The target is chorismate mutase from a Spirochaetales bacterium.

Target sequence: MESRVVAIRGAIQIAEDSCTAIGEATGRLFHAICMANTLLEEEMISIMFSLTPDLKSMNPATALRRNYPSIMVPLFCTQEAVIEGMLPRTIRVIIHCYSTREEIKHIYLDGAATLRRDLENNYS

Starting nanobody, numbered sequentially along the chain: EVKLVESGGGLVQPGGSLRLSCAASGSISSLKAVGWYRQTPGKQRDLVADIMSRGHLYYGDSVKGRFTISRDNTKNTVYLQMNSLKPEDTAVYYCYGAYTLNLIYWGQGTQVTVSS

In silico complex, binder last:
Amino acid sequence: MESRVVAIRGAIQIAEDSCTAIGEATGRLFHAICMANTLLEEEMISIMFSLTPDLKSMNPATALRRNYPSIMVPLFCTQEAVIEGMLPRTIRVIIHCYSTREEIKHIYLDGAATLRRDLENNYS
Amino acid sequence: EVKLVESGGGLVQPGGSLRLSCAASGSISSLKAVGWYRQTPGKQRDLVADIMSRGHLYYGDSVKGRFTISRDNTKNTVYLQMNSLKPEDTAVYYCYGAYTLNLIYWGQGTQVTVSS
């Protein structure tokens, strides 16, 4: 299969703004993305996180480096705009990477599963 | 190196149940994750379910609610309870264990066939 650049999205909703909750949620989300897409670190180009404004206790990029201390992939984190109806306490991620898979699996965990209603038949 | 041996596959009717077992030659508590993939001919392997070392579970959407993954650290064994089986579940099921993203051990696979 020919290798191509793809973007893999994910999100997870957490119960509280704490270092422990953000750390565990970041690890769970990243693991699920990697395993479901058989993604190796060497295939990753960049990892971009976002947080809803009600999450302030920890940067998910810091959490990821703690879980994977040797990671060399560029990391970035931003805050989401406040928009009416937005899902609270949510960490989102996009990973740009090379992949040979025919089907890419976007990962939405816990309360974030509602963000992908239009894809529920196929991926969530 | 960890060796993984699957058992429990077989032929079952639609709506039936099977329990897969995966015996490990080393401690599974030292692995970052353990779980199951499946593969049908001509397709890539798909993640069915796994358990991270901290206990977090993941299920693929097509099996959520029907399959249950568990482990017994004292027996170094990972289990997959498969209920309400459908013909679409027919595949070779592989046990896996991951130390890191890049160091993953695989079993040889066990065939599960769901047909009348």
């Amino acid at each position: 299969m020919e290798s191509r650049v793809v973007a893999i999205r994910g999100a997870i909703q957490i119960a509280e703004d704490s270092c422990t909750a953000i750390g565990e949620a970041t690890g769970r989300l990243f693991h699920a993305i990697c395993m479901a897409n058989t993604l190796l670190e060497e295939e990753m180009i960049s990892i971009m996180f976002s947080l809803t404004p009600d999450l302030k206790s920890m940067n998910p990029a810091t959490a990821l480096r703690r879980n994977y201390p040797s990671i060399m992939v560029p990391l970035f984190c931003t805050q989401e705009a406040v928009i009416e109806g937005m899902l609270p306490r949510t960490i989102r991620v996009i990973i740009h990477c090379y992949s040979t898979r025919e089907e890419i699996k976007h990962i939405y965990l816990d309360g974030a599963a509602t963000l992908r209603r239009d894809l529920e038949n196929n991926y969530s | 190196e960890v060796k993984l041996v699957e058992s429990g596959g077989g032929l079952v009717q639609p709506g039936g149940s099977l329990r897969l077992s995966c015996a490990a030659s080393g401690s599974i508590s030292s692995l970052k994750a353990v779980g199951w993939y499946r593969q049908t001919p001509g397709k890539q392997r798909d993640l069915v379910a796994d358990i991270m070392s901290r206990g977090h579970l993941y299920y693929g959407d097509s099996v959520k609610g029907r399959f249950t993954i568990s482990r017994d650290n004292t027996k170094n064994t990972v289990y997959l309870q498969m209920n309400s089986l459908k013909p679409e579940d027919t595949a070779v099921y592989y046990c896996y264990g991951a130390y890191t993203l890049n160091l993953i051990y695989w079993g040889q696979g066990t065939q599960v066939t769901v047909s009348s």

Every structure and outcome here is a computer prediction, and none has been confirmed by experiment.

## M52→K

The binder's M52, in CDR2, rests against the target's R28 and H31. Is the M52→K mutant predicted to bind more strongly?

Result: No, it is predicted to bind far more weakly and cannot be placed reliably on the target. A positive charge beside target R28 is probably unwelcome.

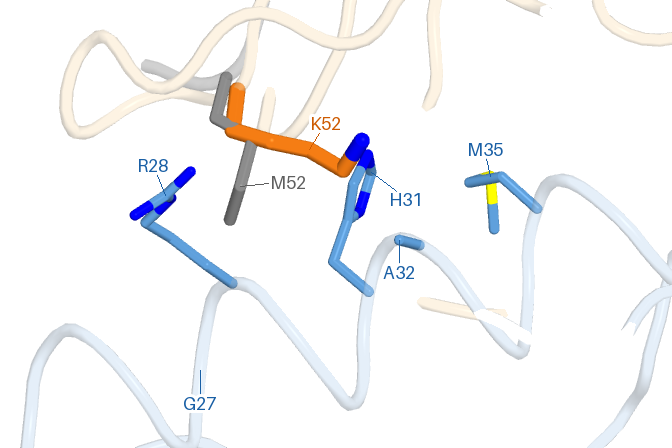
M52→K overlaid on the parent's pose near target R28 and H31, with the old side chain gray, the new one orange and target residues blue. Each close-up shows one of several predicted models, with close polar atoms joined by dashes; the text follows the consensus of the predictions, so the two can differ.

## D50→S

Also in CDR2, D50 hydrogen-bonds to H31 on a target helix. Which direction does predicted binding move with D50→S?

Result: Sharply downward, with no dependable binding arrangement. Serine is shorter and uncharged, so it likely cannot hold the histidine as aspartate does.

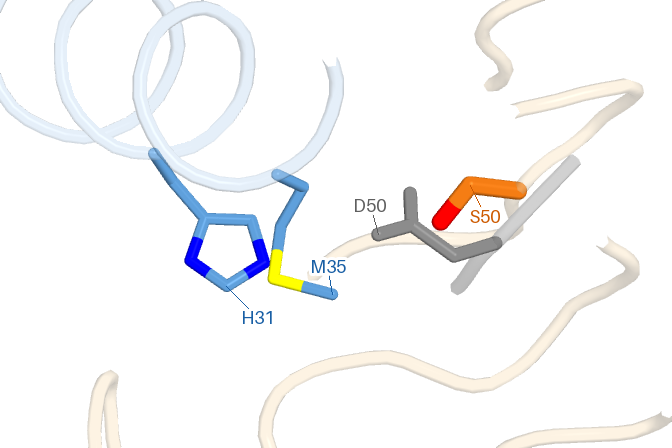
D50→S beside target H31 and M35.

## A33→T

In CDR1, A33 just grazes target H31. Does A33→T make the modelled binder stickier?

Result: No, it is predicted to be much less sticky, and its placement becomes uncertain. There may be too little room for a branched side chain.

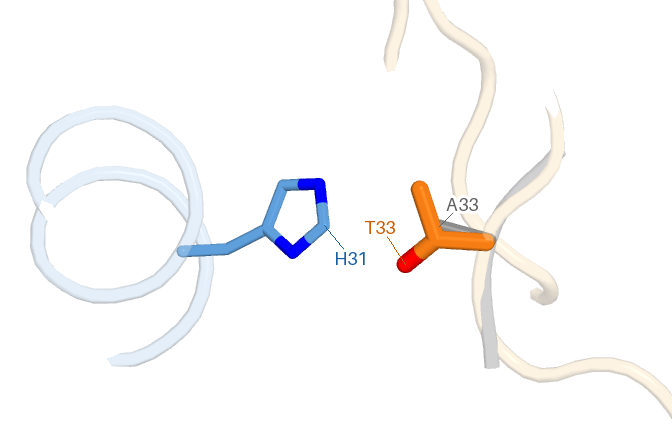
A33→T overlaid on the parent's pose near target H31.

## A98→M

A98, in CDR3, makes no consistent contact with the target. What happens to predicted binding with A98→M?

Result: It increases, and this mutant becomes the parent sequence. Methionine reaches target M35 and Y68, while binder N102 gains a hydrogen bond to target E41. The longer side chain plausibly covers a hydrophobic patch beyond alanine's reach.

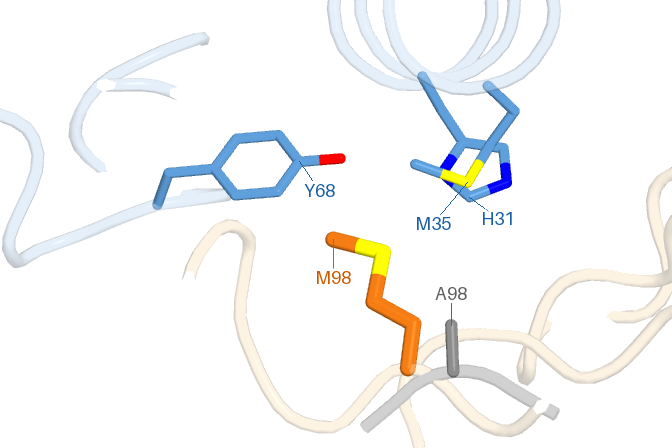
A98→M with target H31, M35 and Y68.

## L101→I

CDR3's L101 nestles among the target's F30, C34, E41 and Y68. Does the L101→I mutant retain less predicted affinity than the parent sequence?

Result: No, it retains about the same, and the parent keeps leucine. Isoleucine loses touch with target E41 but still meets F30, C34 and Y68, which seems to be enough.

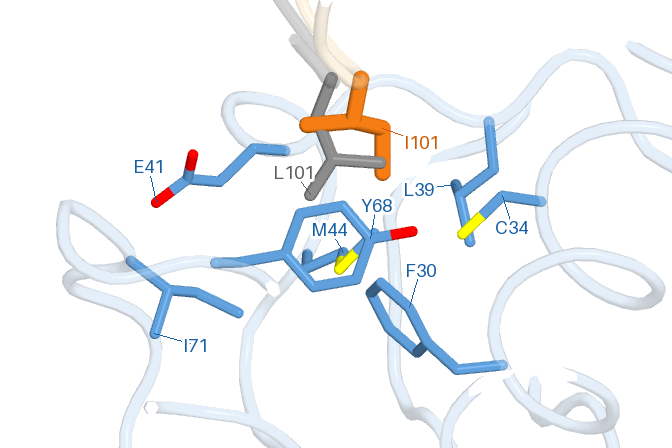
L101→I among target F30, C34, E41 and Y68.

## D50→N

Binder D50 both leans on and hydrogen-bonds to target H31. If we introduce D50→N, does predicted binding go down?

Result: Yes, it drops steeply, and no convincing complex emerges. Asparagine is nearly the same size as aspartate, suggesting that the charged carboxylate is what matters.

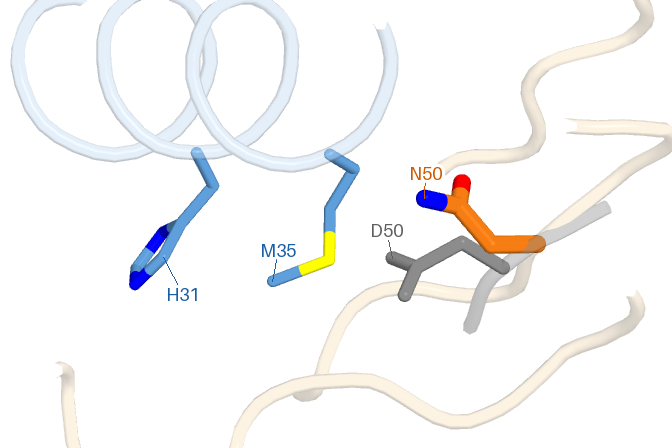
D50→N beside target H31 and M35.

## L101→Q

Binder L101 sits against the target's F30, C34, E41 and Y68. Is the L101→Q mutant predicted to bind more strongly?

Result: No, computed binding is far weaker, and the binder has no clear placement. A polar amide probably suits this largely hydrophobic patch poorly.

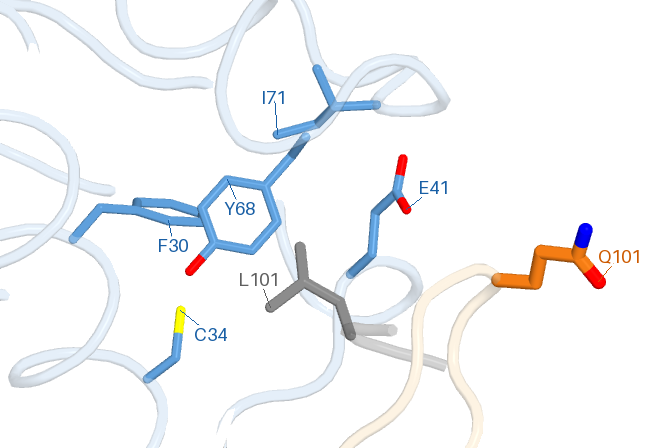
L101→Q overlaid on the parent's pose near target F30, C34 and Y68.

## R54→Y

R54, in CDR2, forms a salt bridge with target E24. Which direction does predicted binding move with R54→Y?

Result: Downward. Tyrosine lies against target R28 instead, which apparently does not make up for the lost charge pair.

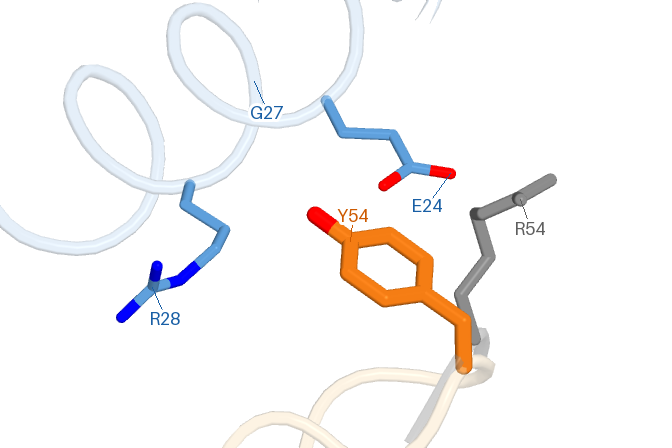
R54→Y with target E24, G27 and R28.

## D50→N/Y96→F

Binder D50 hydrogen-bonds to target H31, and CDR3's Y96 touches target M35. Does D50→N/Y96→F make the modelled binder stickier?

Result: No, it is predicted to be far less sticky. F96 keeps its contact, but N50 only brushes target H31 and M35. Binder M98 shifts from target Y68 to H31, and binder L101 loses target C34. D50→N was very costly alone, so it could explain the drop.

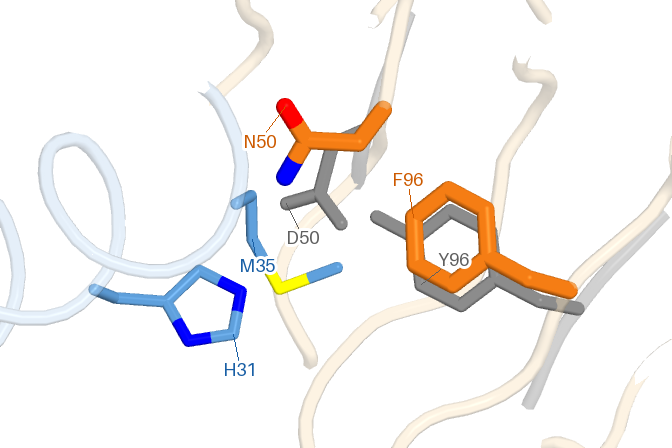
D50→N/Y96→F near target H31 and M35.

## K32→R/Y99→V

CDR1's K32 hydrogen-bonds to the backbone of target N67 and rests on target Y68, while CDR3's Y99 has no lasting target contact. What happens to predicted binding with K32→R/Y99→V?

Result: It increases, and both edits join the parent sequence. R32 makes the same contacts as lysine, and V99 stays clear of the target. Binder Q44 and N102 lose their hydrogen bonds to target T100 and E41, and binder M98 leaves target Y68. The contacts do not explain the gain, and neither edit can be credited alone.

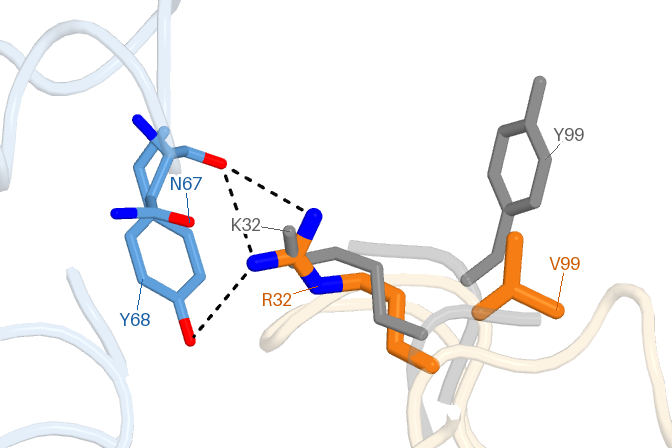
K32→R/Y99→V with target N67 and Y68.

## M52→I/L101→I

Binder M52 touches target R28 and H31, and binder L101 touches target F30, C34 and Y68. Does the M52→I/L101→I mutant retain less predicted affinity than the parent sequence?

Result: Yes, much less. Yet both isoleucines keep those partners, and binder Q44, M98 and N102 regain their lost contacts, so the contacts offer no explanation. L101→I was tolerated in an earlier parent, which casts suspicion on branching at position 52 without proving it responsible.

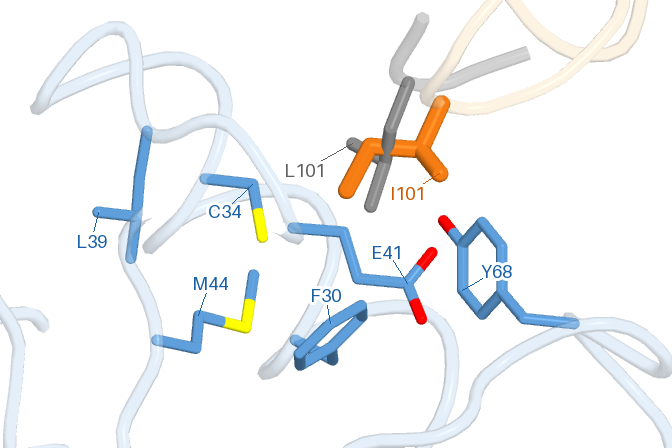
The L101→I edit among target F30, C34 and Y68.

## R54→Y in the updated parent

Binder R54 still pairs with target E24. If we introduce R54→Y now, does predicted binding go down?

Result: Yes, it drops. This time tyrosine finds no consistent partner, and the missing salt bridge is again the likely cost.

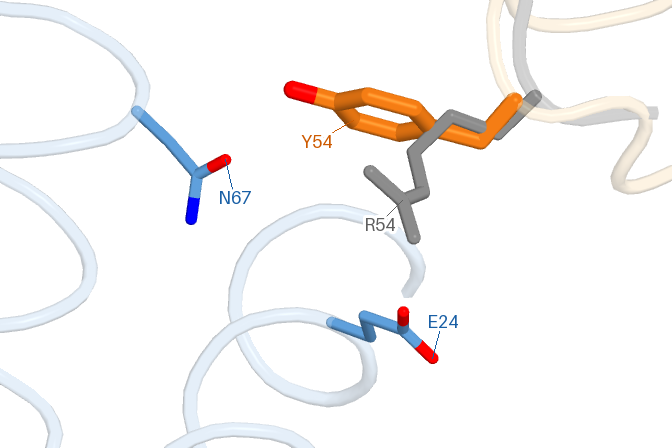
R54→Y with target E24 and N67.

## D50→N/H56→K

In CDR2, D50 hydrogen-bonds to target H31 and H56 lies against target R28. Is the D50→N/H56→K mutant predicted to bind more strongly?

Result: No, it is expected to bind far more weakly, and its position on the target is unresolved. Losing the carboxylate is probably sufficient. Lysine might also repel target R28, but that effect is not isolated.

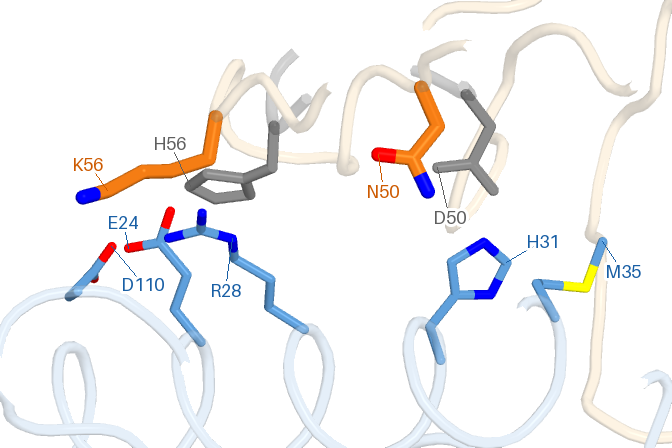
D50→N/H56→K near target R28, H31 and M35.

## L101→V

Binder L101 spans target F30, C34 and Y68. Which direction does predicted binding move with L101→V?

Result: Downward. Valine keeps only target C34, presumably being too short to reach the aromatic rings. Binder R54 also loses its salt bridge, although binder D50 gains packing against target H31 and binder N102 gains hydrogen bonds to target E41.

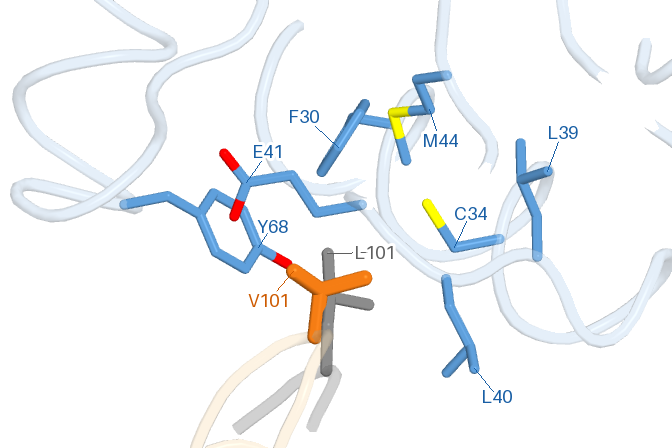
L101→V among target F30, C34, E41 and Y68.

## L101→G

Glycine removes the binder side chain that meets target F30, C34 and Y68. Does L101→G make the modelled binder stickier?

Result: No, it is predicted to be much less sticky. G101 has no stable contact, likely leaving the hydrophobic patch uncovered and perhaps loosening the loop.

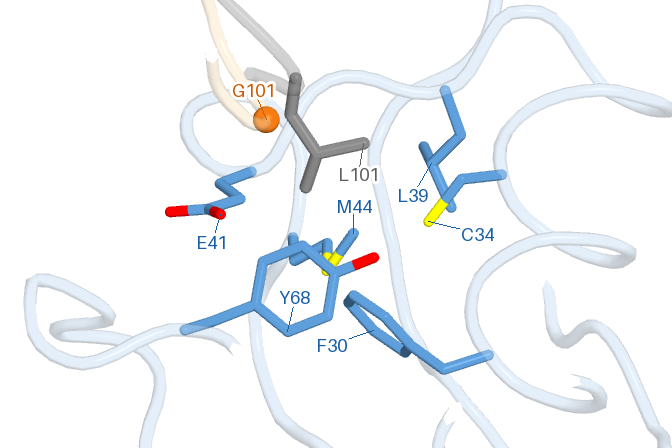
L101→G with target F30, C34 and Y68.

## I104→F

I104, in CDR3, only skims target M35. What happens to predicted binding with I104→F?

Result: It increases, and the edit enters the parent sequence. Phenylalanine settles against target M35, plausibly because aromatic rings pair well with methionine. Binder D50 adds packing against target H31, while binder L101 touches target E41 and binder N102 hydrogen-bonds to it.

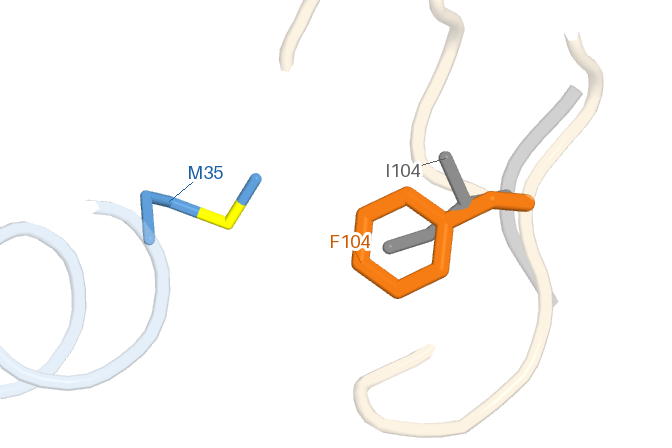
I104→F beside target M35.

## M98→F

In the current parent, binder M98 touches target Y68. Does the M98→F mutant retain less predicted affinity?

Result: Yes, it retains less. The ring contacts target H31, M35 and Y68, but binder N102 loses its hydrogen bond to target E41. A rigid ring may disturb the loop where flexible methionine adapts.

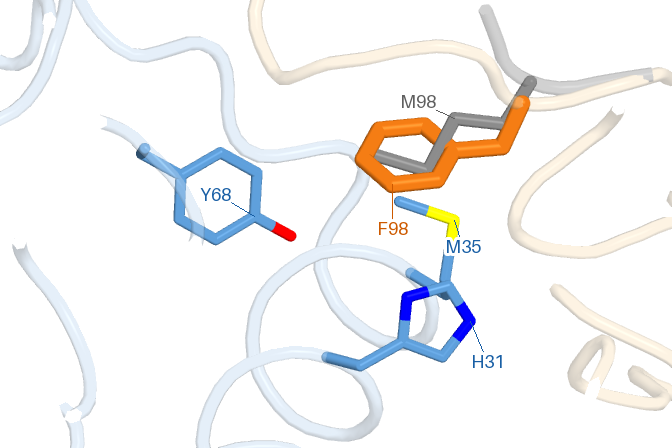
M98→F with target H31, M35 and Y68.

## R32→F/M98→I

Binder R32 hydrogen-bonds to the backbone of target N67, and both it and binder M98 touch target Y68. If we introduce R32→F/M98→I, does predicted binding go down?

Result: Yes, it drops sharply. F32 touches target H31 and Y68 but lacks the hydrogen bond, and I98 meets target M35 instead of Y68. Binder Q44 loses hydrogen bonds to the backbone of target T100 and E102, as does binder N102 to target E41. These polar losses may explain the drop, though the edits cannot be separated.

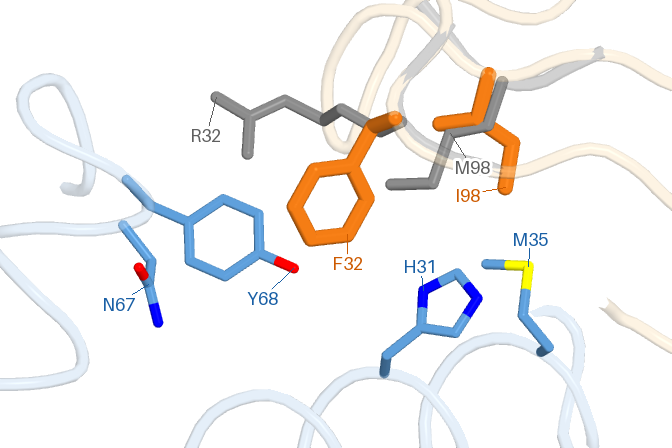
R32→F/M98→I with target H31, M35, N67 and Y68.

## What this target wants

The best design carries K32→R/A98→M/Y99→V/I104→F and is predicted to bind far better than the starting nanobody, with a confidently modelled interface.

Final sequence: EVKLVESGGGLVQPGGSLRLSCAASGSISSLRAVGWYRQTPGKQRDLVADIMSRGHLYYGDSVKGRFTISRDNTKNTVYLQMNSLKPEDTAVYYCYGMVTLNLFYWGQGTQVTVSS

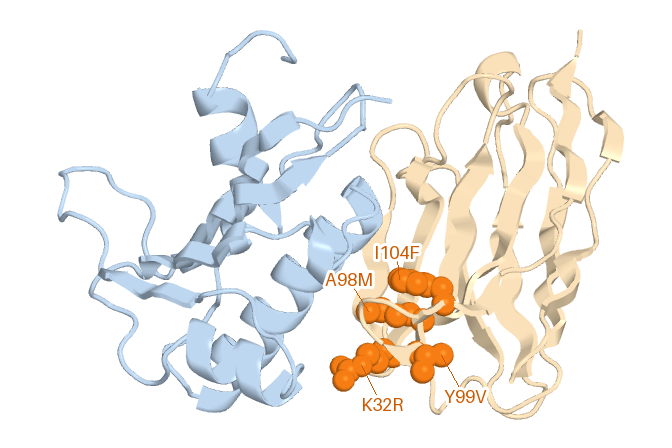
The final complex, with the target pale blue, the binder pale orange and side chains that differ from the start as orange spheres.

The predictions favor a hydrophobic CDR3 over the target's F30, M35 and Y68. On the binder, that means leucine or isoleucine at 101, flexible methionine at 98 and phenylalanine at 104. R32 and V99 are favored as a pair.

In CDR2, they favor aspartate at 50 facing target H31, methionine at 52 against target R28 and H31, and arginine over tyrosine at 54, although its salt bridge to target E24 does not persist in the final model. Unedited binder positions also carry the modelled interface: Y37 and L47 meet target M35, Y58 covers target A32, I107 and L109, and D46 and D61 form salt bridges with target R101 and R116, respectively.

The predictions argue against serine or asparagine at binder position 50, lysine at 52, threonine at 33, phenylalanine at 98, and a shorter or polar side chain at 101.